# Designing a minibinder against an ASCH domain protein

The target, an ASCH domain-containing protein from Nesterenkonia: MSDEIDSLPPLILGDAELQDQLVAAVLSGAKTATSSLHRSYVADDQPLPQPGRQRLLARDGSVAGVVEITDVQIMPISEITDEIAHAEGEGFVDVAAWRRAHEQFWGQVGESAGGSLPEDELIVVERLRLLPPAQTA

The starting design, a 92-residue minibinder: MRKVFTLPNGDRVTVEQVGSKLRVTVDSPSRGVASVEVDLEDQDVENIVVRPAPDANMIRVEFYQAKRGSPRTYEVERDESGELTVRRNKKI

Here is the predicted structure of the unmutated complex.
Amino acid sequence: MSDEIDSLPPLILGDAELQDQLVAAVLSGAKTATSSLHRSYVADDQPLPQPGRQRLLARDGSVAGVVEITDVQIMPISEITDEIAHAEGEGFVDVAAWRRAHEQFWGQVGESAGGSLPEDELIVVERLRLLPPAQTA
Amino acid sequence: MRKVFTLPNGDRVTVEQVGSKLRVTVDSPSRGVASVEVDLEDQDVENIVVRPAPDANMIRVEFYQAKRGSPRTYEVERDESGELTVRRNKKI
Repeated sequence: MSDEIDSLPPLILGDAELQDQLVAAVLSGAKTATSSLHRSYVADDQPLPQPGRQRLLARDGSVAGVVEITDVQIMPISEITDEIAHAEGEGFVDVAAWRRAHEQFWGQVGESAGGSLPEDELIVVERLRLLPPAQTA
Repeated sequence: MRKVFTLPNGDRVTVEQVGSKLRVTVDSPSRGVASVEVDLEDQDVENIVVRPAPDANMIRVEFYQAKRGSPRTYEVERDESGELTVRRNKKI
């Protein structure tokens, strides 16, 4: 079990203090979706996310838990729904709040030039759930 | 600018600015030397820190870019071929 966990790919959410908040949201069950820019995978020549287990990392690099990615959807930013916004687990009341936070984050971390994204910008939405703690294998 | 970090597992990590790029070099006693470069996107870096990860194949490079007003975090992982790859945090 623990050796299997160490071999899982890492899941990193947010940056700095936002990472602390997002990790806590996953651990509480409030966060069941995460979003990223499709173009970021193309720019970095990385494969798109796929369903499977990942090691949720705390800010200090320790494993906070194991998460299962249950679904991966790619959609234009104009098709993001209030349901997705709520599933982000940050208390977004609607898509407008979701959009402001995500556009700000992506600009801050250099995944976009900043400011509003075009309506056809492709978003990768991953559905996730925290798996229960496991005993040592 | 050039900083050297020694990690608990004995790896030595050198982080240095080379032109518009940040070069990260990992010298592992058991796995040899590998390097990767990160684009700084026309912004200077400050307060560079390298942290170990529980996975011996991964380190976290953290720094501050004043123009962005926030820290940045890159994870650097050594793949099966021994090459370093960089992952930026893309998700919230």

The site on the target combined hydrophobic side chains (P10, I12, L22, L57, F105), acidic ones (D15, D44, E111, E126), and a stretch running from a strand at R55 into a loop at R59 to S62. All structures and outcomes here came from computation, and no affinity was measured.

## The binder's later strands and nearby loops

The first design changed R to D at position 72, which was predicted to make it bind worse than the start. This reversed a charge on the binder's seventh strand. Neither version had a reliable placement on the target, so contacts could not explain the result.

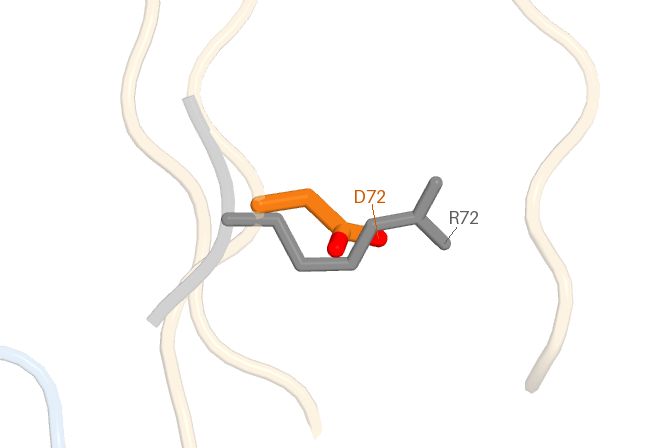
R to D at binder position 72, with no target residue near enough to draw; close-ups show old side chains in gray, new ones in orange and target residues in blue. Each close-up shows one of several predicted models, with close polar atoms joined by dashes; some don't hold up in repeat predictions, and the text doesn't count them.

Taken on its own, R to L at position 60 appeared to disfavor binding in the model. It put a hydrophobic side chain in place of a charged one on the sixth strand, and the docking remained uncertain.

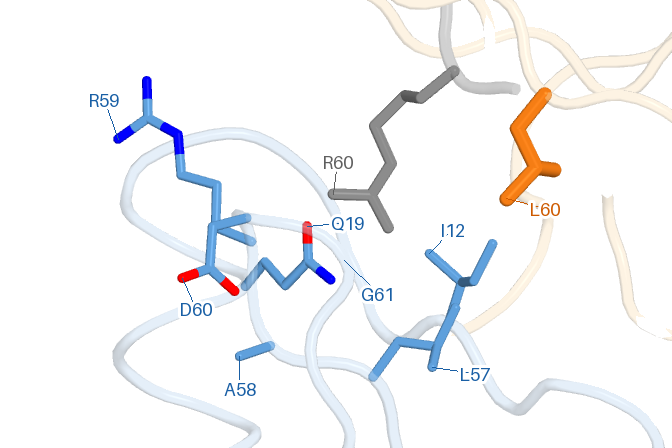
R to L at binder position 60, with target I12, Q19 and L57 to G61.

The next design combined R to E at position 60, R to K at position 72 and K to R at position 91, producing looser predicted binding than the start. One mutation reversed a charge and two preserved it, but there was no dependable interface to interpret.

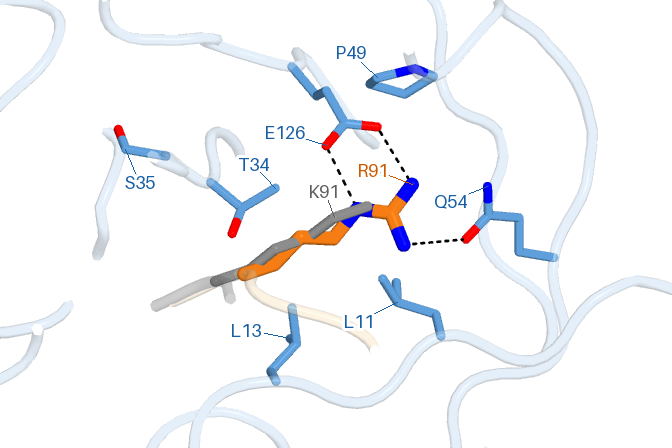
K to R at binder position 91, with target residues including T34, S35 and E126.

With P to M at position 52 and N to L at position 89, the binder was expected to bind more weakly. Greasier side chains in the fifth strand and the C-terminal tail left its placement unresolved.

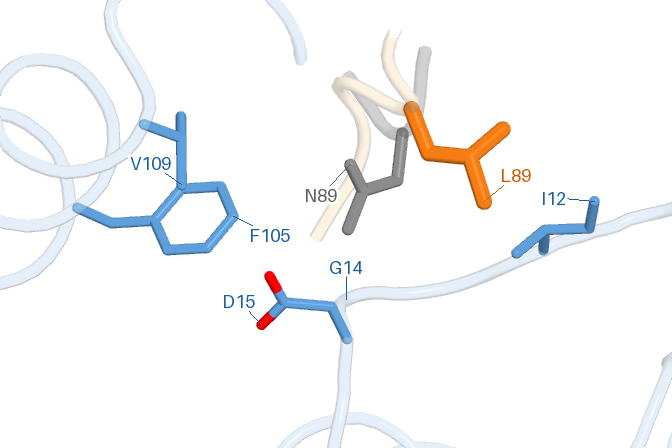
N to L at binder position 89, with target I12, G14, D15, F105 and V109.

R to K at position 60 was a predicted setback. Lysine kept the positive charge while giving up arginine's broad hydrogen-bonding tip, though the model was too uncertain to say whether that mattered.

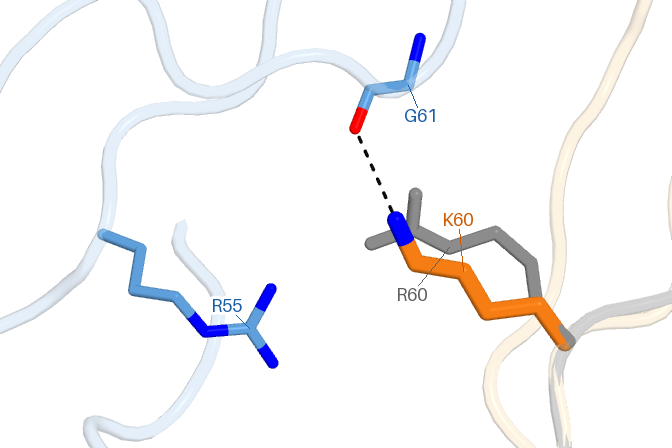
R to K at binder position 60, with target R55 and G61.

As for R to A at position 60, computed binding got worse. Trimming the side chain to a methyl group gave no credible docking either.

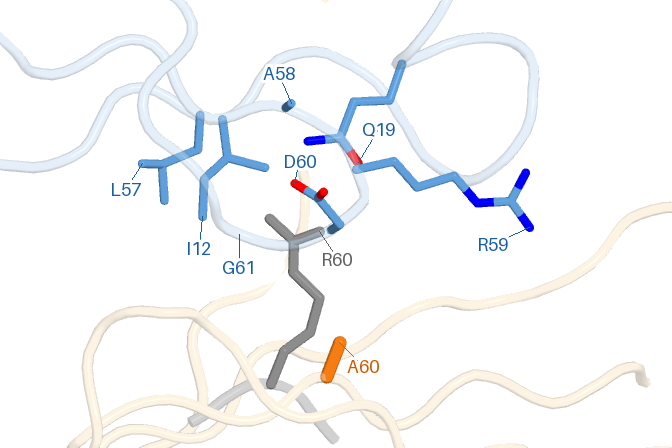
R to A at binder position 60, with target I12, Q19 and L57 to G61.

Combining R to K at position 60, R to K at position 87 and I to E at position 92 made the design bind worse in the prediction. The last mutation put a charge on the hydrophobic final residue, but no trustworthy contacts were available to explain the drop. The start remained the best design so far.

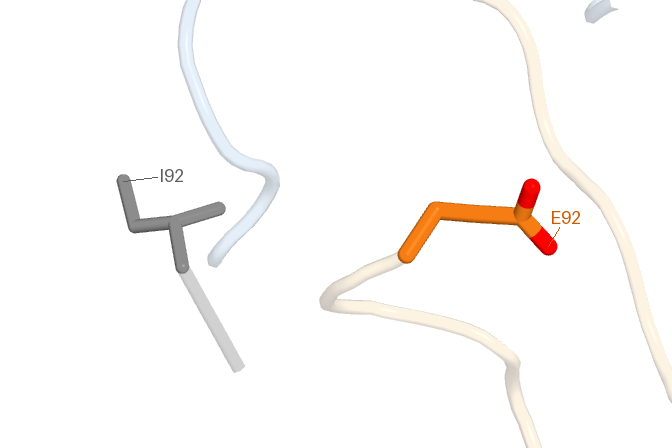
I to E at binder position 92, with no target residue near enough to draw.

Taken together, E to D at position 37, P to A at position 54 and R to Y at position 87 appeared to favor binding in the model, and an interpretable interface emerged. The binder's loop residue A54 lay against target S62 and formed a backbone-to-backbone hydrogen bond with target D60. Alanine has a backbone NH that proline lacks, which may have helped.

On the binder's eighth strand, Y87 rested against target P10 and I12, a plausible home for an aromatic ring. Binder D37 made no consistent contact. No mutation could be credited individually, and all three were carried forward as the best design so far.

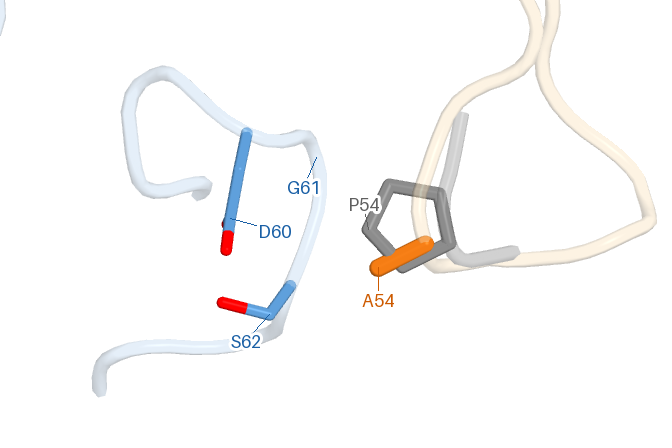
P to A at binder position 54, with target D60, G61 and S62.

## The C-terminal tail and the strands leading to it

R to A at position 60 plus K to R at position 91 produced looser predicted binding than the best design so far. Binder R60 had hydrogen-bonded to the backbone of target R59, which alanine's side chain cannot do. Binder K91 had formed a salt bridge with target E126 and a backbone hydrogen bond with target G14. The new design had no reliable placement, and either mutation could have been responsible.

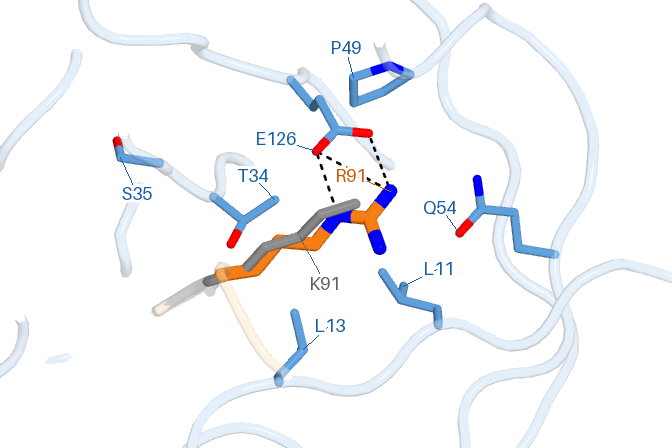
K to R at binder position 91, with target residues including T34, S35 and E126.

With K to V at position 90, the binder was predicted to bind about as strongly as before. Its lysine had touched target Y41 and E111, formed a salt bridge with D44 and hydrogen-bonded to Q46. Valine retained only the E111 contact and a backbone hydrogen bond to target W106, suggesting that lysine's polar contacts were dispensable. The mutation was not kept at this point.

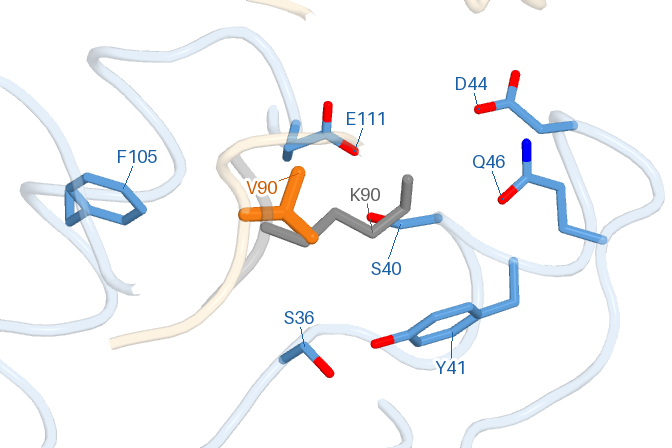
K to V at binder position 90, with target residues including Y41, D44, Q46 and E111.

T to D at position 73, E to A at position 77 and Y to W at position 87 amounted to a predicted setback, and the docking became uncertain. Binder T73 had only grazed target D15, so aspartate risked bringing like charges together. Alanine removed the acid that paired with target R55, and tryptophan put a larger ring where tyrosine had met target P10 and I12. Any of these might have contributed.

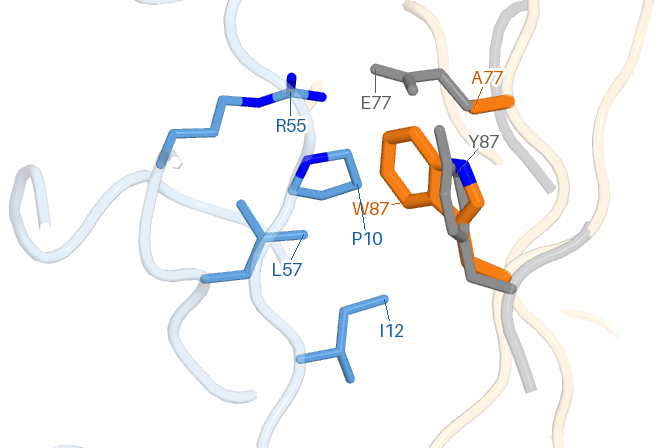
Y to W at binder position 87 and E to A at position 77, with target P10, I12, R55 and L57.

When it came to R to V at position 60 with Y to F at position 87, predicted binding got worse, again without a dependable placement. Valine could not supply arginine's hydrogen bond to the backbone of target R59. Phenylalanine kept the ring that had faced target P10 and I12 but lacked its hydroxyl. The two effects could not be separated.

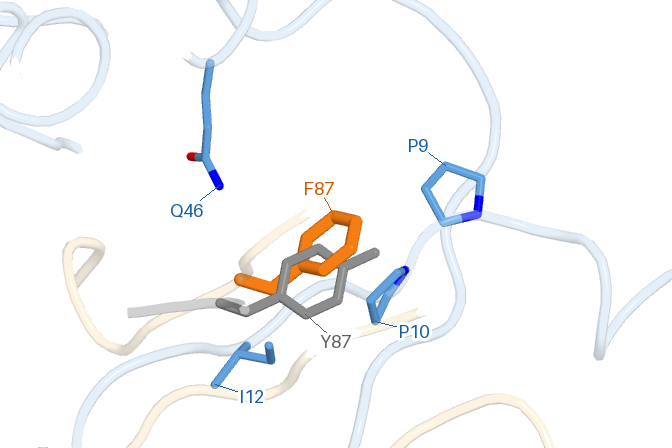
Y to F at binder position 87, with target P9, P10, I12 and Q46.

## Around the target's I12 and L57

E to Y at position 75 was predicted to make the design bind far better. On the binder's seventh strand, glutamate had pressed against target I12, placing an acid beside a hydrophobic residue. Tyrosine kept that contact, reached target L57 and G61, and hydrogen-bonded to target Q19 and the backbone of R59. A ring with a polar tip probably suited this oily patch and its polar rim.

Elsewhere, binder M58 gained contact with target L57, and binder R72 formed a salt bridge with target E111. Binder R60 lost its hydrogen bond to target R59. This became the best design so far.

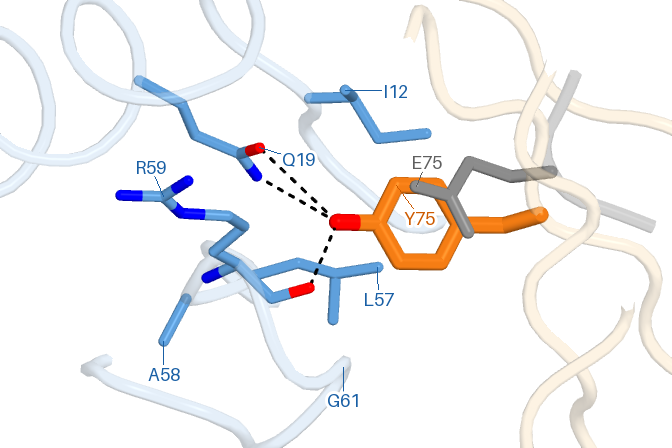
E to Y at binder position 75, with target I12, Q19, L57, A58, R59 and G61.

## The binder's loops and tail

Together, A to L at position 53 and K to V at position 90 appeared to favor binding in the model. Binder A53 had only brushed target D60 and G61, whereas the longer leucine settled against them. Valine again gave up lysine's polar contacts with target D44 and Q46 while keeping the backbone bond to W106. Binder D55 gained a salt bridge with target R55, and binder R60 gained one with target D15.

The valine mutation had been neutral in an earlier background, which made leucine a tempting explanation, but leucine was never tested alone. Both were carried into the new best design so far.

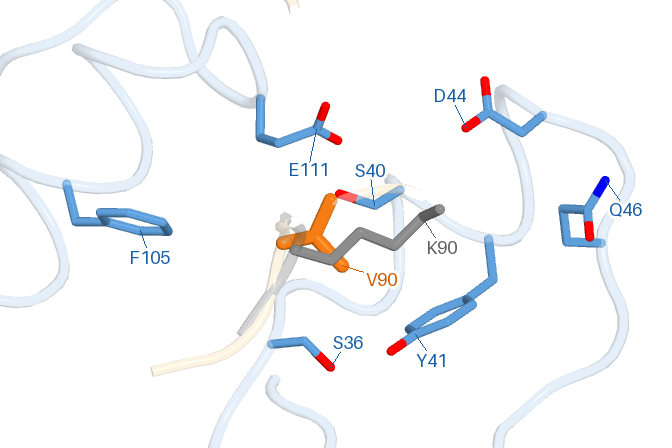
K to V at binder position 90, with target residues including S40, Y41, D44, Q46 and E111.

V to P at position 50 with V to F at position 90 produced looser predicted binding. Binder F90 touched more of the target than valine had, adding S36, S40 and Y41, but binder R72 lost its salt bridge with target E111. Position 50 made no lasting contact in either form, though proline may have disturbed the binder's fifth strand. The extra packing did not yield a better design.

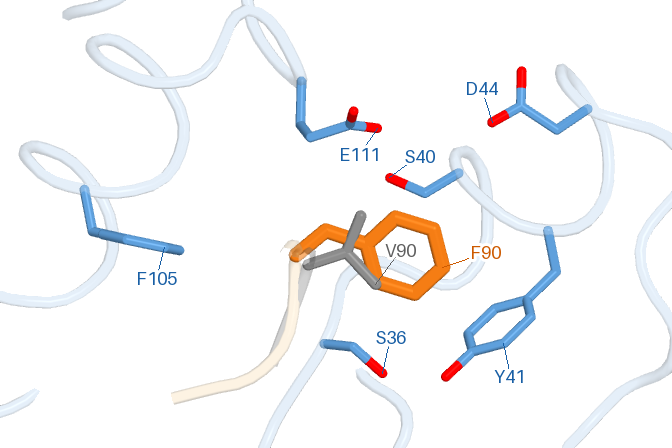
V to F at binder position 90, with target S36, S40, Y41, D44, F105 and E111.

With A to P at position 66, the binder was expected to bind about as strongly as the best design so far. Neither residue in this binder loop had a steady contact with the target, which may explain the tolerance. The mutation was not kept.

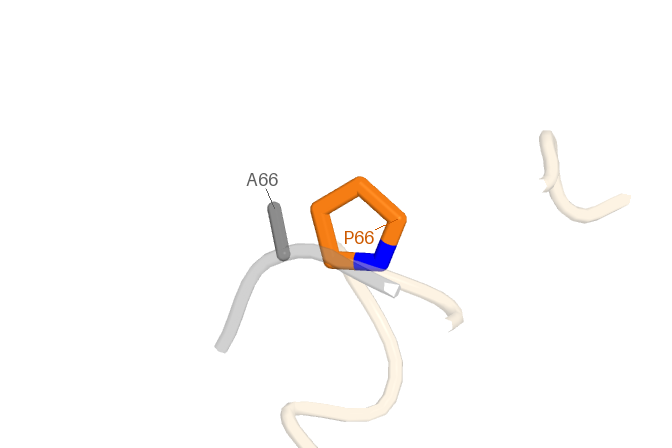
A to P at binder position 66, with no target residue near enough to draw.

E to Y at position 77, Y to H at position 87 and V to P at position 90 added up to a large predicted setback. Binder Y77 lay against target P9 and P10 instead of forming glutamate's salt bridge with R55, while binder H87 still touched target P10. Binder P90 contacted target F105, V109 and E111 but lost the backbone hydrogen bond to W106, consistent with proline's missing NH.

The binder also shifted, so its A54 lost the bond to target D60 and its D55 no longer paired with target R55. Losing several anchors at once probably accounted for the size of the drop.

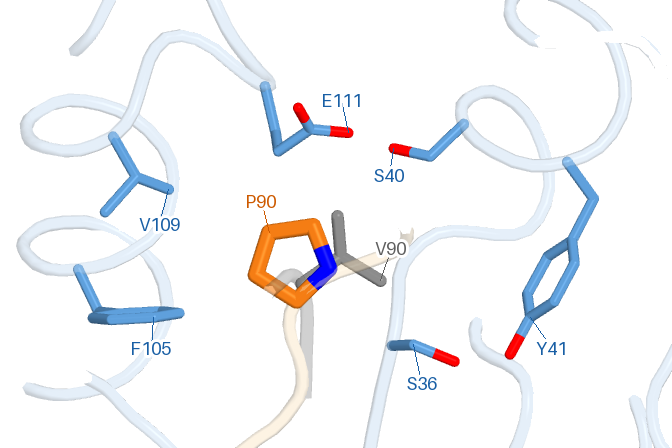
V to P at binder position 90, with target residues including F105, V109 and E111.

As for E to R at position 41, R to S at position 60 and E to M at position 80, predicted binding got worse. Binder E41 had made no steady contact, whereas arginine formed salt bridges with target D44 and E111 and hydrogen-bonded to the backbone of G110. However, binder S60 lost the salt bridge with target D15, M80 lost the hydrogen bond to target S7, and I92 lost a backbone bond to target K31. Those losses may have outweighed the new charge pairs.

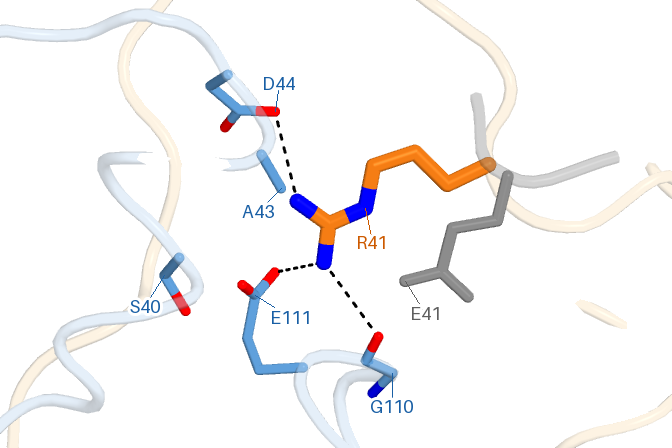
E to R at binder position 41, with target S40, A43, D44, G110 and E111.

## What this target wants from a binder

The best design overall carried D37, L53, A54, Y75, Y87 and V90. It was predicted to bind far better than the start, with a confidently modelled interface.

Its sequence: MRKVFTLPNGDRVTVEQVGSKLRVTVDSPSRGVASVDVDLEDQDVENIVVRPLADANMIRVEFYQAKRGSPRTYYVERDESGELTVYRNVKI

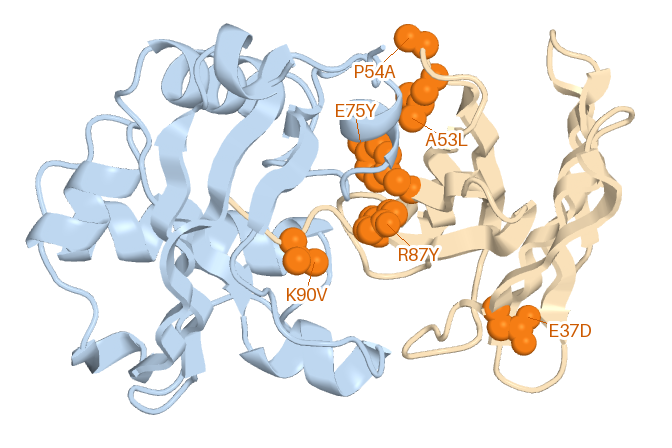
The final complex, with the target in pale blue, the binder in pale orange and side chains that differ from the start as orange spheres.

The predictions favored hydrophobic or aromatic side chains over the target's P10, I12 and L57, supplied by binder M58, Y75 and Y87. Tyrosine at position 75 had the clearest individual support, although only its I12 contact persisted in the final model. Beside this patch, binder L53 and A54 fitted against the target's D60 to S62 loop.

The binder's tail formed another anchor. Its V90, K91 and I92 made backbone hydrogen bonds to the target, and the hydrophobic I92 nestled against target L22, H102 and F105. Either valine or lysine served at position 90.

The favored design also matched charges. Binder D55 and E77 paired with target R55, while binder R60 met target D15, R72 met E111, R88 met D44 and E111, and K91 met E126.

The predictions argued against replacing binder R60, since every design that did so fared worse. With less certainty, because the mutations came in groups, they also disfavored removing the acid at position 77, swapping the tyrosine at position 87, and putting proline where the backbone hydrogen-bonded to the target, as at positions 54 and 90.